A nanobody against Nocardia ferredoxin

The nanobody covers a largely helical surface of ferredoxin from Nocardia, where a stretch rich in charged side chains lies beside the mostly nonpolar C-terminal tail. All structures and binding outcomes here are computed predictions, and none comes from an assay.

Target sequence: MTDLTIQNAINHLLGCHRRCEHQITESLGRGGEHATARHVQTLRDCSELCRVAGDMLDRNSEWDSRVCELTARVCTDTAERCDRLGETACASVCRAAAEACHAFVSAAAV

Starting nanobody: EVQLVESGGGVVQPGRSLRLSCAASGFTFSDYYMHWVRQAPGKGLEWIGNIATLGITGYNPSLKSLVTISRDDSTNTLYLQMNSLRAEDTAIYYCARPEGPLKPPRSISALAYWGKGTLVTVSS

The two are predicted to dock like this:
């Protein structure tokens, strides 16, 4: 059970990392509001945090829950920004990663 | 010395709301996940939920629609808001802290420090 929650979070985080990297190229190609420095930096921050969080979960870092708390917030913000620009595939992936982080951080004690 | 003191319990009528407080001292409150647990008469401990250091909350699925956990790190206080109370919500309510600050425990038995509890009685 716990392994499945951890593996789910790792999988979504790495997927989000890759989606954000691809989105940067697509957004730069579209230009305009998609290619602003602010938006590109948002995507890069989310990408970097997702990769770091996934790696830390994979090695059972004592800091993995703390980094996932921050990563969930950044992914949620990134998803909202992507939605405003119509980048809905990236938004969906970022939301799924945020939800997986949430589930990892808030897993029930029994 | 770690201390957790719950307050706000009492007798309430069904359908009403109640907010419990937990005053924390003896540790850096903002570094710890905090938990609420309850025990109804004659029953075992039931985990209500937790709150992480940046505010992510998790809840027992059976209670999710009835409770909200919040924290105020500037006053070292944990809160439990309970709504639409029913007779089955009668219990002693405890706040609890895990042994260490970095990860939430996956078991009630891993909660190392507990308050004395505050009794909530839901009665007509």
């Amino acid at each position: 059970m716990t392994d499945l929650t951890i593996q789910n979070a790792i999988n979504h985080l790495l997927g989000c990392h890759r989606r954000c990297e691809h989105q940067i190229t697509e957004s730069l190609g579209r230009g305009g509001e998609h290619a602003t420095a602010r938006h590109v930096q948002t995507l890069r921050d989310c990408s970097e945090l997702c990769r770091v969080a996934g790696d830390m979960l994979d090695r059972n870092s004592e800091w993995d829950s703390r980094v996932c708390e921050l990563t969930a917030r950044v992914c949620t913000d990134t998803a909202e920004r992507c939605d405003r620009l119509g980048e809905t595939a990236c938004a969906s992936v970022c939301r799924a990663a945020a939800e997986a982080c949430h589930a990892f951080v808030s897993a029930a004690a029994v | 010395e770690v201390q957790l003191v719950e307050s706000g319990g009492g007798v309430v009528q069904p359908g009403r709301s109640l907010r419990l407080s937990c005053a924390a001292s003896g540790f850096t409150f903002s570094d710890y996940y905090m938990h609420w647990v309850r025990q109804a008469p004659g029953k075992g401990l039931e985990w209500i939920g937790n709150i992480a250091t940046l505010g992510i909350t998790g809840y027992n699925p059976s209670l999710k629609s009835l409770v909200t956990i919040s924290r105020d790190d500037s006053t070292n206080t944990l809160y439990l808001q309970m709504n639409s109370l029913r007779a089955e919500d009668t219990a002693i309510y405890y706040c609890a802290r895990p042994e260490g600050p970095l990860k939430p425990p996956r078991s009630i038995s891993a909660l190392a420090y507990w308050g004395k509890g505050t009794l909530v009685t839901v009665s007509s």

Numbering runs sequentially along each chain, without an antibody scheme. At the start, the binder's CDR2 gathers around target Glu69, while CDR3 reaches target Asn60 to Arg66 and the tail. Replacements are always in the binder, and each variant is compared with the parent sequence, the best design so far.

The first variant has arginine in place of Leu54, a CDR2 residue that rests against target Glu69 and Leu70 and hydrogen-bonds to Glu69 through its backbone. It is predicted to bind far worse. No reliable pose emerges, but a long, charged side chain may fit poorly here despite the nearby glutamate.

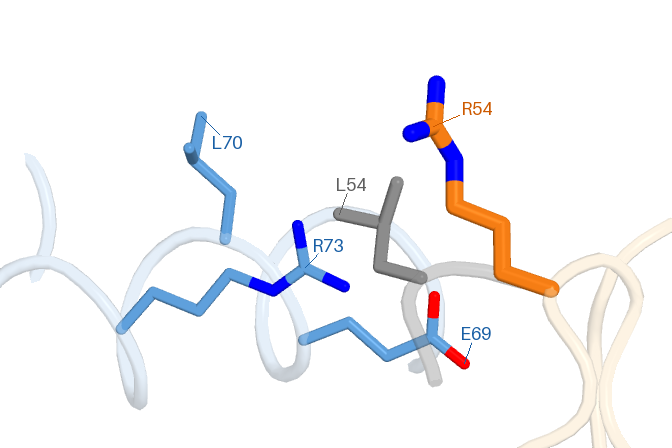
Arginine (orange) in place of Leu54 (gray), with target Glu69, Leu70 and Arg73 in blue. These views use one predicted model apiece and draw its polar contacts as dashes; some don't hold up in repeat predictions, and the text doesn't count them.

Next come arginine in place of Leu102 and lysine in place of Ser107, both in CDR3. The leucine lies against target Glu62 and Trp63, and the serine grazes target Ala109 and Val110. Predicted affinity rises, and this becomes the parent sequence. Arg102 keeps the packing and adds a salt bridge to Glu62, while Lys107 only brushes Val110. The charge pair is a plausible cause, though neither replacement is tested alone.

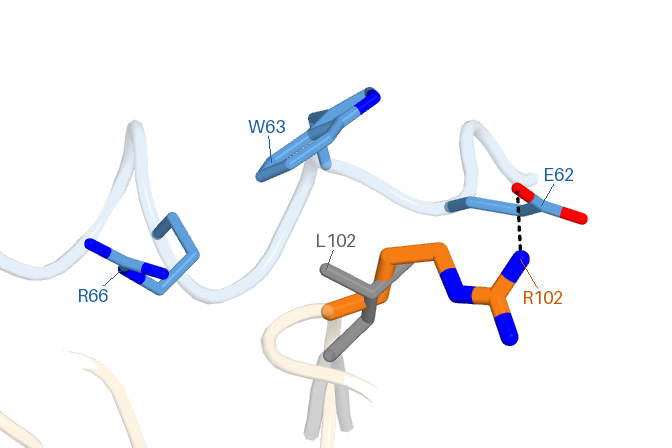
Arginine in place of Leu102, with target Glu62, Trp63 and Arg66.

Leucine in place of Ile108 changes a CDR3 residue in light contact with target Val110. The variant underperforms in silico. Leu108 gains a backbone hydrogen bond to Val110, but binder Tyr33 and Thr53 lose their packing against target Arg66, so the altered branching may shift how the binder sits.

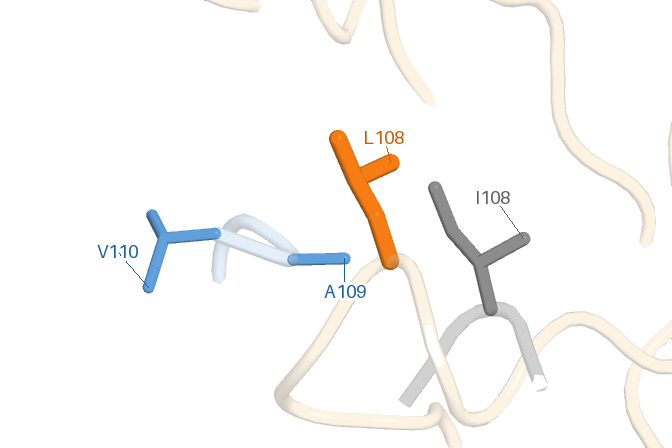
Leucine in place of Ile108, with target Ala109 and Val110.

Threonine goes in place of Ile56, which in CDR2 leans on target His102, Val105 and Ser106. Predicted binding is essentially unchanged, and the parent sequence stays. Thr56 hydrogen-bonds to target Glu69 through both side chain and backbone, while binder Tyr33 loses its bond to that glutamate, perhaps an even trade.

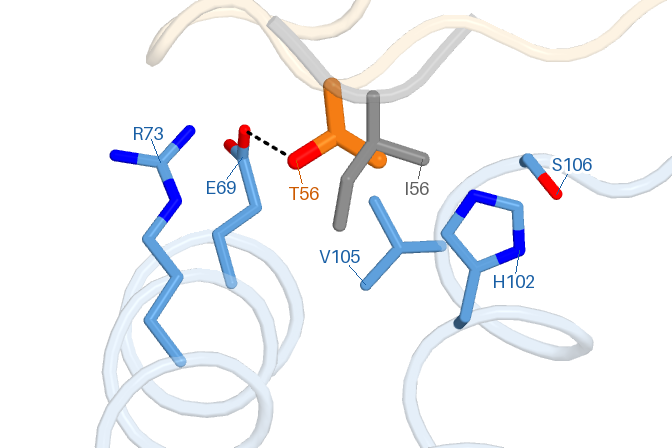
Threonine in place of Ile56, with target Glu69, His102, Val105 and Ser106.

Another variant pairs leucine in place of Arg102 with serine in place of Arg106. Arg102 forms a salt bridge to target Glu62 and lies against Trp63, while Arg106 skims target Met1 and the tail. The pair is computed to be strongly unfavorable and yields no dependable complex. Since the starting design accommodates Leu102, suspicion falls on losing Arg106, although that change is not isolated.

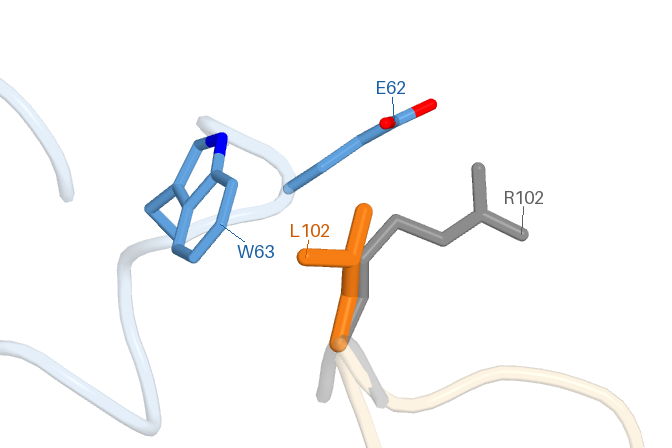
Leucine in place of Arg102, with target Glu62 and Trp63.

Arginine in place of Leu54 is tried on the current parent sequence, where the leucine touches target Glu69 and Arg73. Predicted affinity falls sharply, and the binder cannot be placed with confidence. Repulsion from Arg73 could add to the difficulty of fitting a longer side chain.

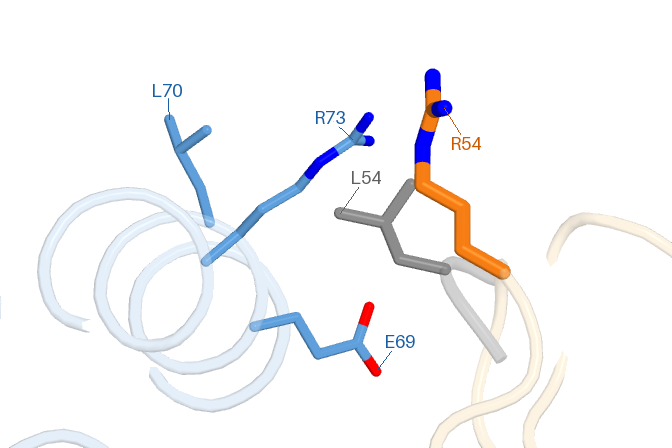
Arginine in place of Leu54, with target Glu69, Leu70 and Arg73.

Tyrosine in place of Ile56 puts an aromatic ring where isoleucine meets target His102, Val105 and Ser106. This variant is expected to be a much weaker binder. Its pose is uncertain, but the ring is probably too large for the space against the target's helices.

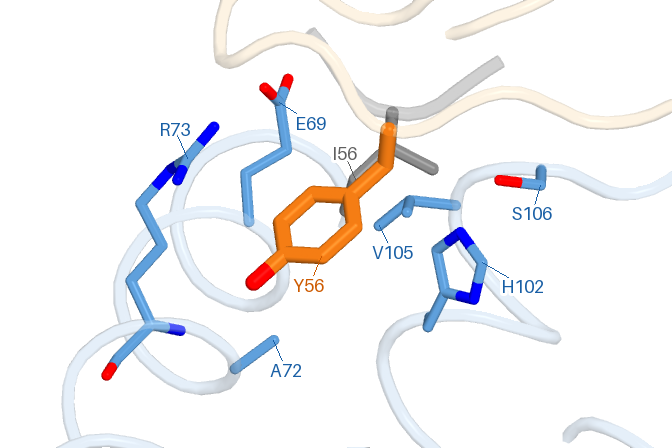
Tyrosine in place of Ile56, with target Glu69, Ala72, His102 and Val105.

Asparagine in place of Leu54 brings an amide to the contact with target Glu69 and Arg73. It underperforms badly in silico, leaving no trustworthy contacts to inspect. Asparagine and arginine differ in size and charge but are both polar, which suggests that leucine's nonpolar surface matters, perhaps by covering the carbon stems of the charged target side chains.

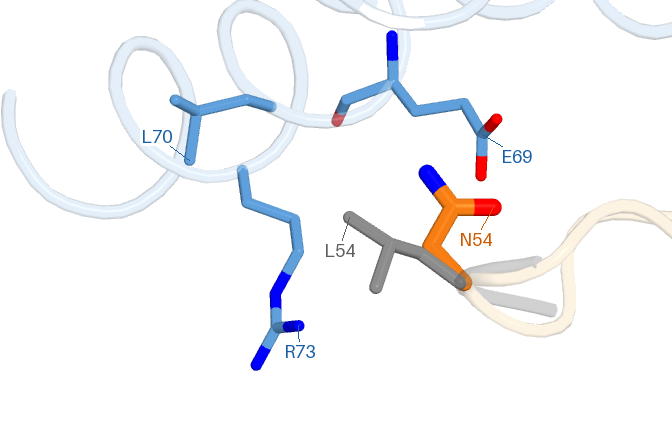
Asparagine in place of Leu54, laid onto the parent's pose, with target Glu69, Leu70 and Arg73.

Phenylalanine in place of Ile56 again alters the contact with target His102, Val105 and Ser106. It is predicted to bind far worse, with no settled pose. Phenylalanine lacks tyrosine's hydroxyl, so their shared bulk is the likelier problem.

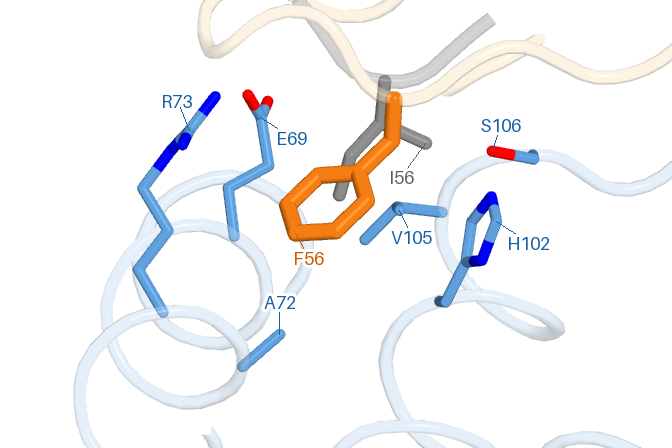
Phenylalanine in place of Ile56, with target Glu69, Ala72, His102 and Val105.

Leucine in place of Lys103 comes with isoleucine in place of Arg106. The lysine hydrogen-bonds to target Asn60 and Glu62 and forms a salt bridge with Asp64, while the arginine lightly touches both target termini. Predicted affinity drops steeply, and no clear binding mode remains. Leucine cannot reproduce the lysine's charge pairing, but either replacement could be responsible.

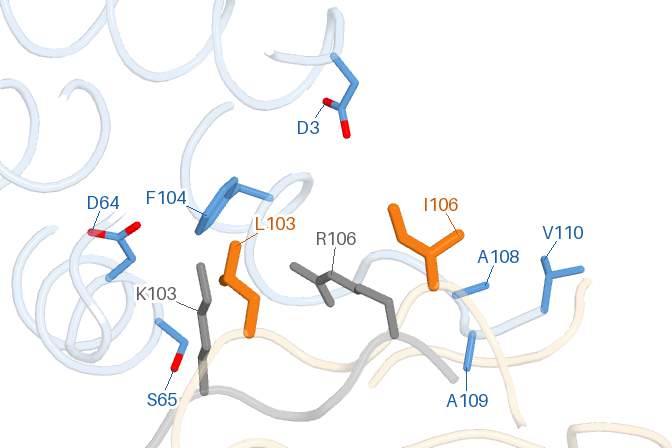
Leucine in place of Lys103 and isoleucine in place of Arg106, with target Asp64, Phe104 and Val110 among the residues drawn.

Valine in place of Pro105 changes a CDR3 residue that just reaches target Ala109. The variant outperforms in silico and becomes the parent sequence. The new valine only grazes target Ala107 to Ala109. Elsewhere, binder Asp31 gains a salt bridge to target Arg66, but that also appears in the earlier Thr56 variant without benefit. The contacts therefore do not clearly explain the gain, which might come from freeing the loop of proline's constraint.

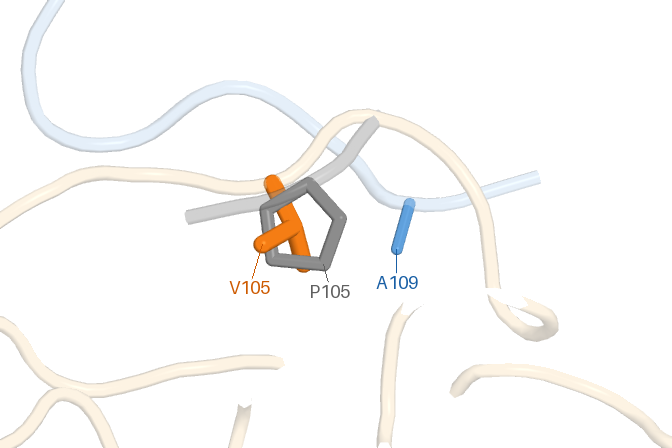
Valine in place of Pro105, with the old binder laid onto the new pose beside target Ala109.

Lysine goes in place of Ile56, which now sits against target Glu69, His102 and Val105 and makes a backbone hydrogen bond to Glu69. The replacement is computed to be highly unfavorable. No credible pose results, and the long side chain may be hard to accommodate even beside an opposite charge.

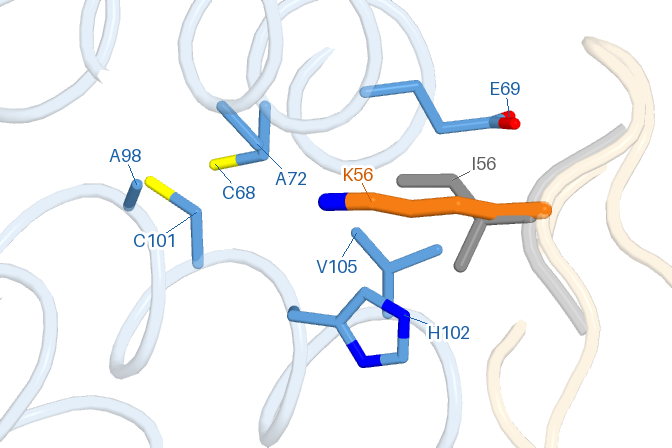
Lysine in place of Ile56, laid onto the parent's pose, with target Glu69, His102 and Val105.

Glutamine in place of Ile56 is combined with glycine in place of Arg106. Ile56 has the contacts just described, while Arg106 now rests on target Ala107 and shares a backbone hydrogen bond with Val110. The variant is expected to be a far weaker binder, and its placement is unresolved. Glutamine may be too long, glycine may loosen CDR3, or both.

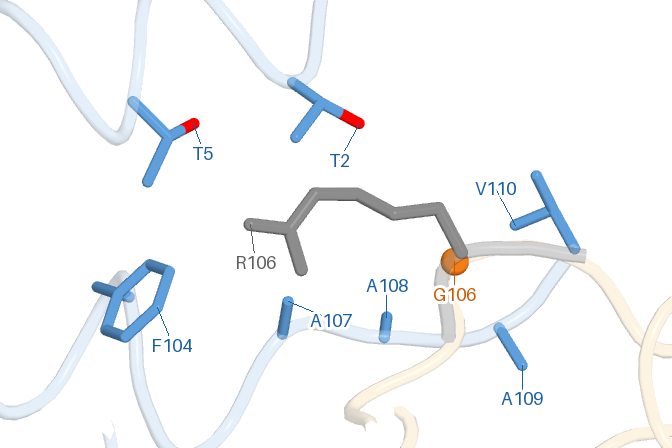
Glycine in place of Arg106, laid onto the parent's pose, with target Phe104 and Ala107 to Val110.

Glutamate in place of Thr53 changes a CDR2 residue that hydrogen-bonds to target Arg66 and Glu69. Predicted affinity holds about level, and the parent sequence is kept. Glu53 forms a salt bridge with Arg66 and retains the backbone bond to Glu69, but the side-chain bond to Glu69 is gone, which may cancel the benefit.

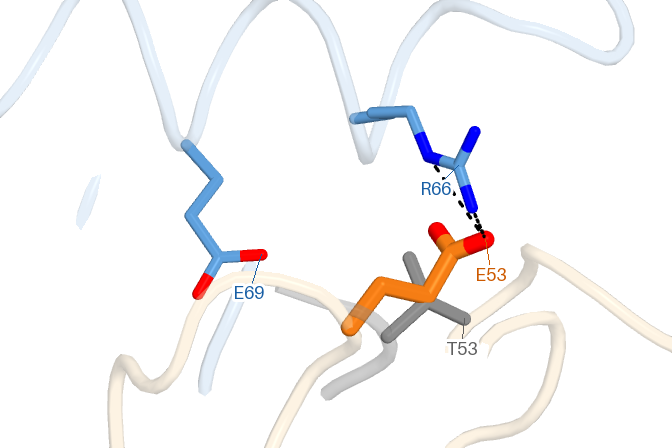
Glutamate in place of Thr53, with target Arg66 and Glu69.

Threonine in place of Ile56 returns, now with valine at binder position 105 and the isoleucine lying against target Glu69, His102 and Val105. It is predicted to bind better and is carried forward. Thr56 preserves those contacts and adds a side-chain hydrogen bond to Glu69, while the backbone of binder Thr57 gains one to target His102. Threonine seems to offer a useful hydroxyl on a compact, branched frame, though its earlier neutral result suggests that the benefit depends on the surrounding sequence.

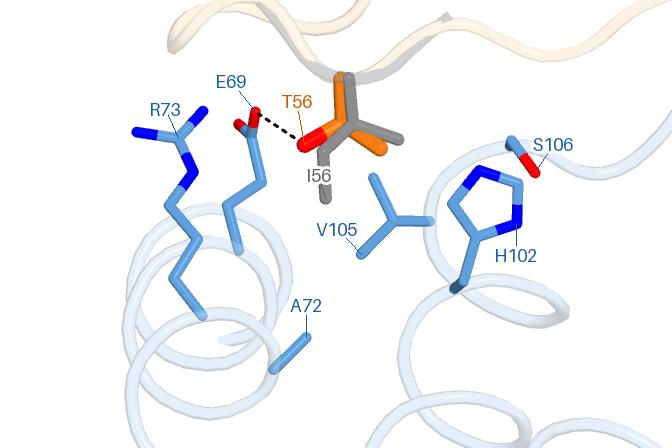
Threonine in place of Ile56, with target Glu69, Ala72, His102 and Val105.

Arginine in place of Ala52 accompanies threonine in place of Pro104. The alanine sits against target Glu69 and the proline against target Phe104. Predicted affinity falls a long way, with no convincing pose. Crowding near Glu69 and loss of proline's contact with the aromatic ring are both plausible, and cannot be separated.

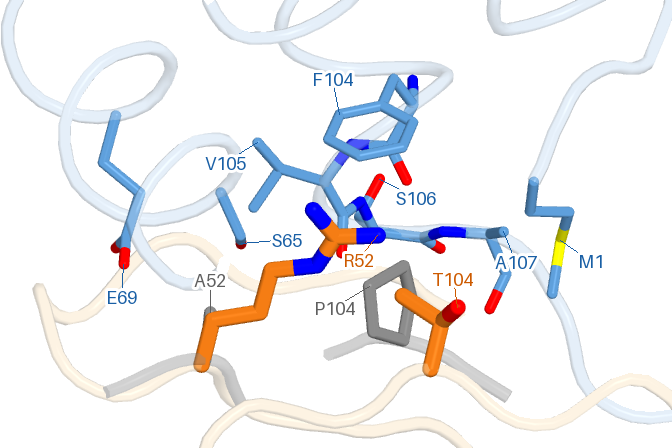
Arginine in place of Ala52 and threonine in place of Pro104, laid onto the parent's pose, with target Ser65, Glu69 and Phe104.

Alanine goes in place of binder Val105, which lightly contacts target Ala107 to Ala109. This variant is expected to be a weaker binder. Alanine keeps the same faint contacts, but binder Ile108 no longer packs against target Val110, hinting that valine helps indirectly by shaping the loop.

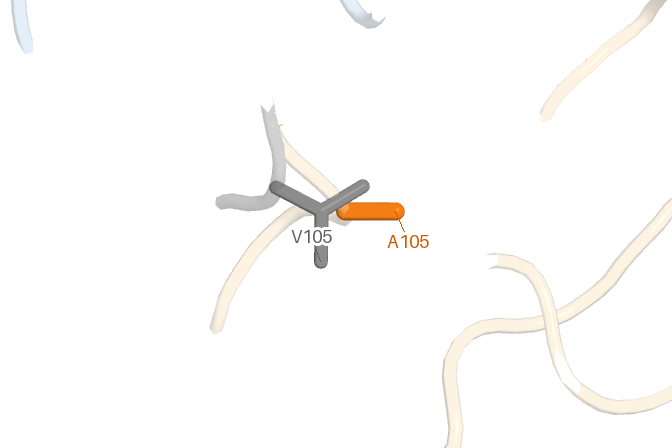
Alanine in place of binder Val105, with no target residue close enough to draw.

Aspartate in place of Asn50 is paired with alanine in place of Arg102. Asn50, in CDR2, hydrogen-bonds to the backbone of target Ala107, and Arg102 engages target Glu62 and Trp63. The variant underperforms greatly in silico and has no reliable pose. Aspartate lacks asparagine's hydrogen-bond donor and alanine cannot form a salt bridge, so both may contribute.

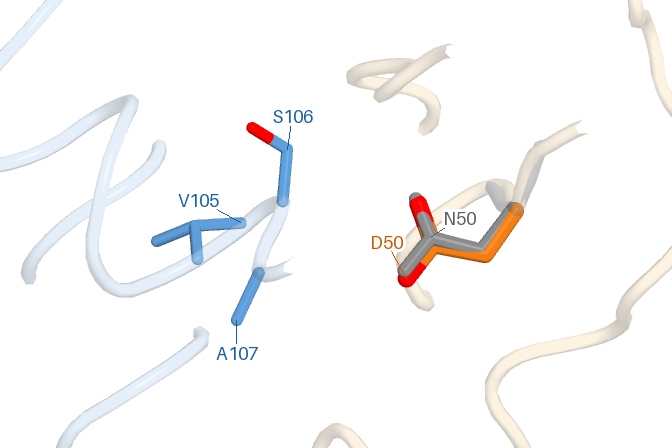
Aspartate in place of Asn50, laid onto the parent's pose, with target Val105, Ser106 and Ala107.

The best design carries threonine in place of Ile56, arginine in place of Leu102, valine in place of Pro105 and lysine in place of Ser107. It is predicted to bind far better than the starting nanobody, with a confidently modelled interface.

Final nanobody: EVQLVESGGGVVQPGRSLRLSCAASGFTFSDYYMHWVRQAPGKGLEWIGNIATLGTTGYNPSLKSLVTISRDDSTNTLYLQMNSLRAEDTAIYYCARPEGPRKPVRKISALAYWGKGTLVTVSS

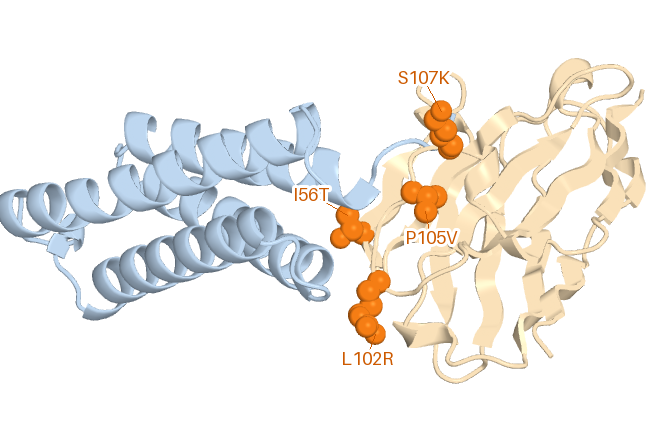
The whole final complex, with the target pale blue, the binder pale orange and the side chains that differ from the start as orange spheres.

The predictions favor a binder that fits CDR2 closely around target Glu69, with a small alanine at 52, a hydrogen-bonding residue at 53, nonpolar leucine at 54 and a compact, branched residue at 56, preferably threonine in the final setting. In CDR1, Asp31 pairs with target Arg66, and Tyr33 links target Ser65 and Val105. In CDR3, they favor positive charges at 102 and 103 facing target Glu62 and Asp64, and valine over proline or alanine at 105. Binder Pro104 meets target Phe104, while binder Trp47, Asn50, Arg106 and Ile108 hold the tail through packing and hydrogen bonds to its backbone.

The predictions disfavor aromatic or long side chains at binder position 56, arginine or asparagine at 54, and leucine at 108. Replacing Asn50, Ala52, Arg102, Lys103, Pro104 or Arg106 also looks risky, though that evidence comes only from paired replacements. Near target Glu69, a close fit appears to count for more than an opposite charge, since every variant that adds arginine or lysine there is predicted to bind far worse.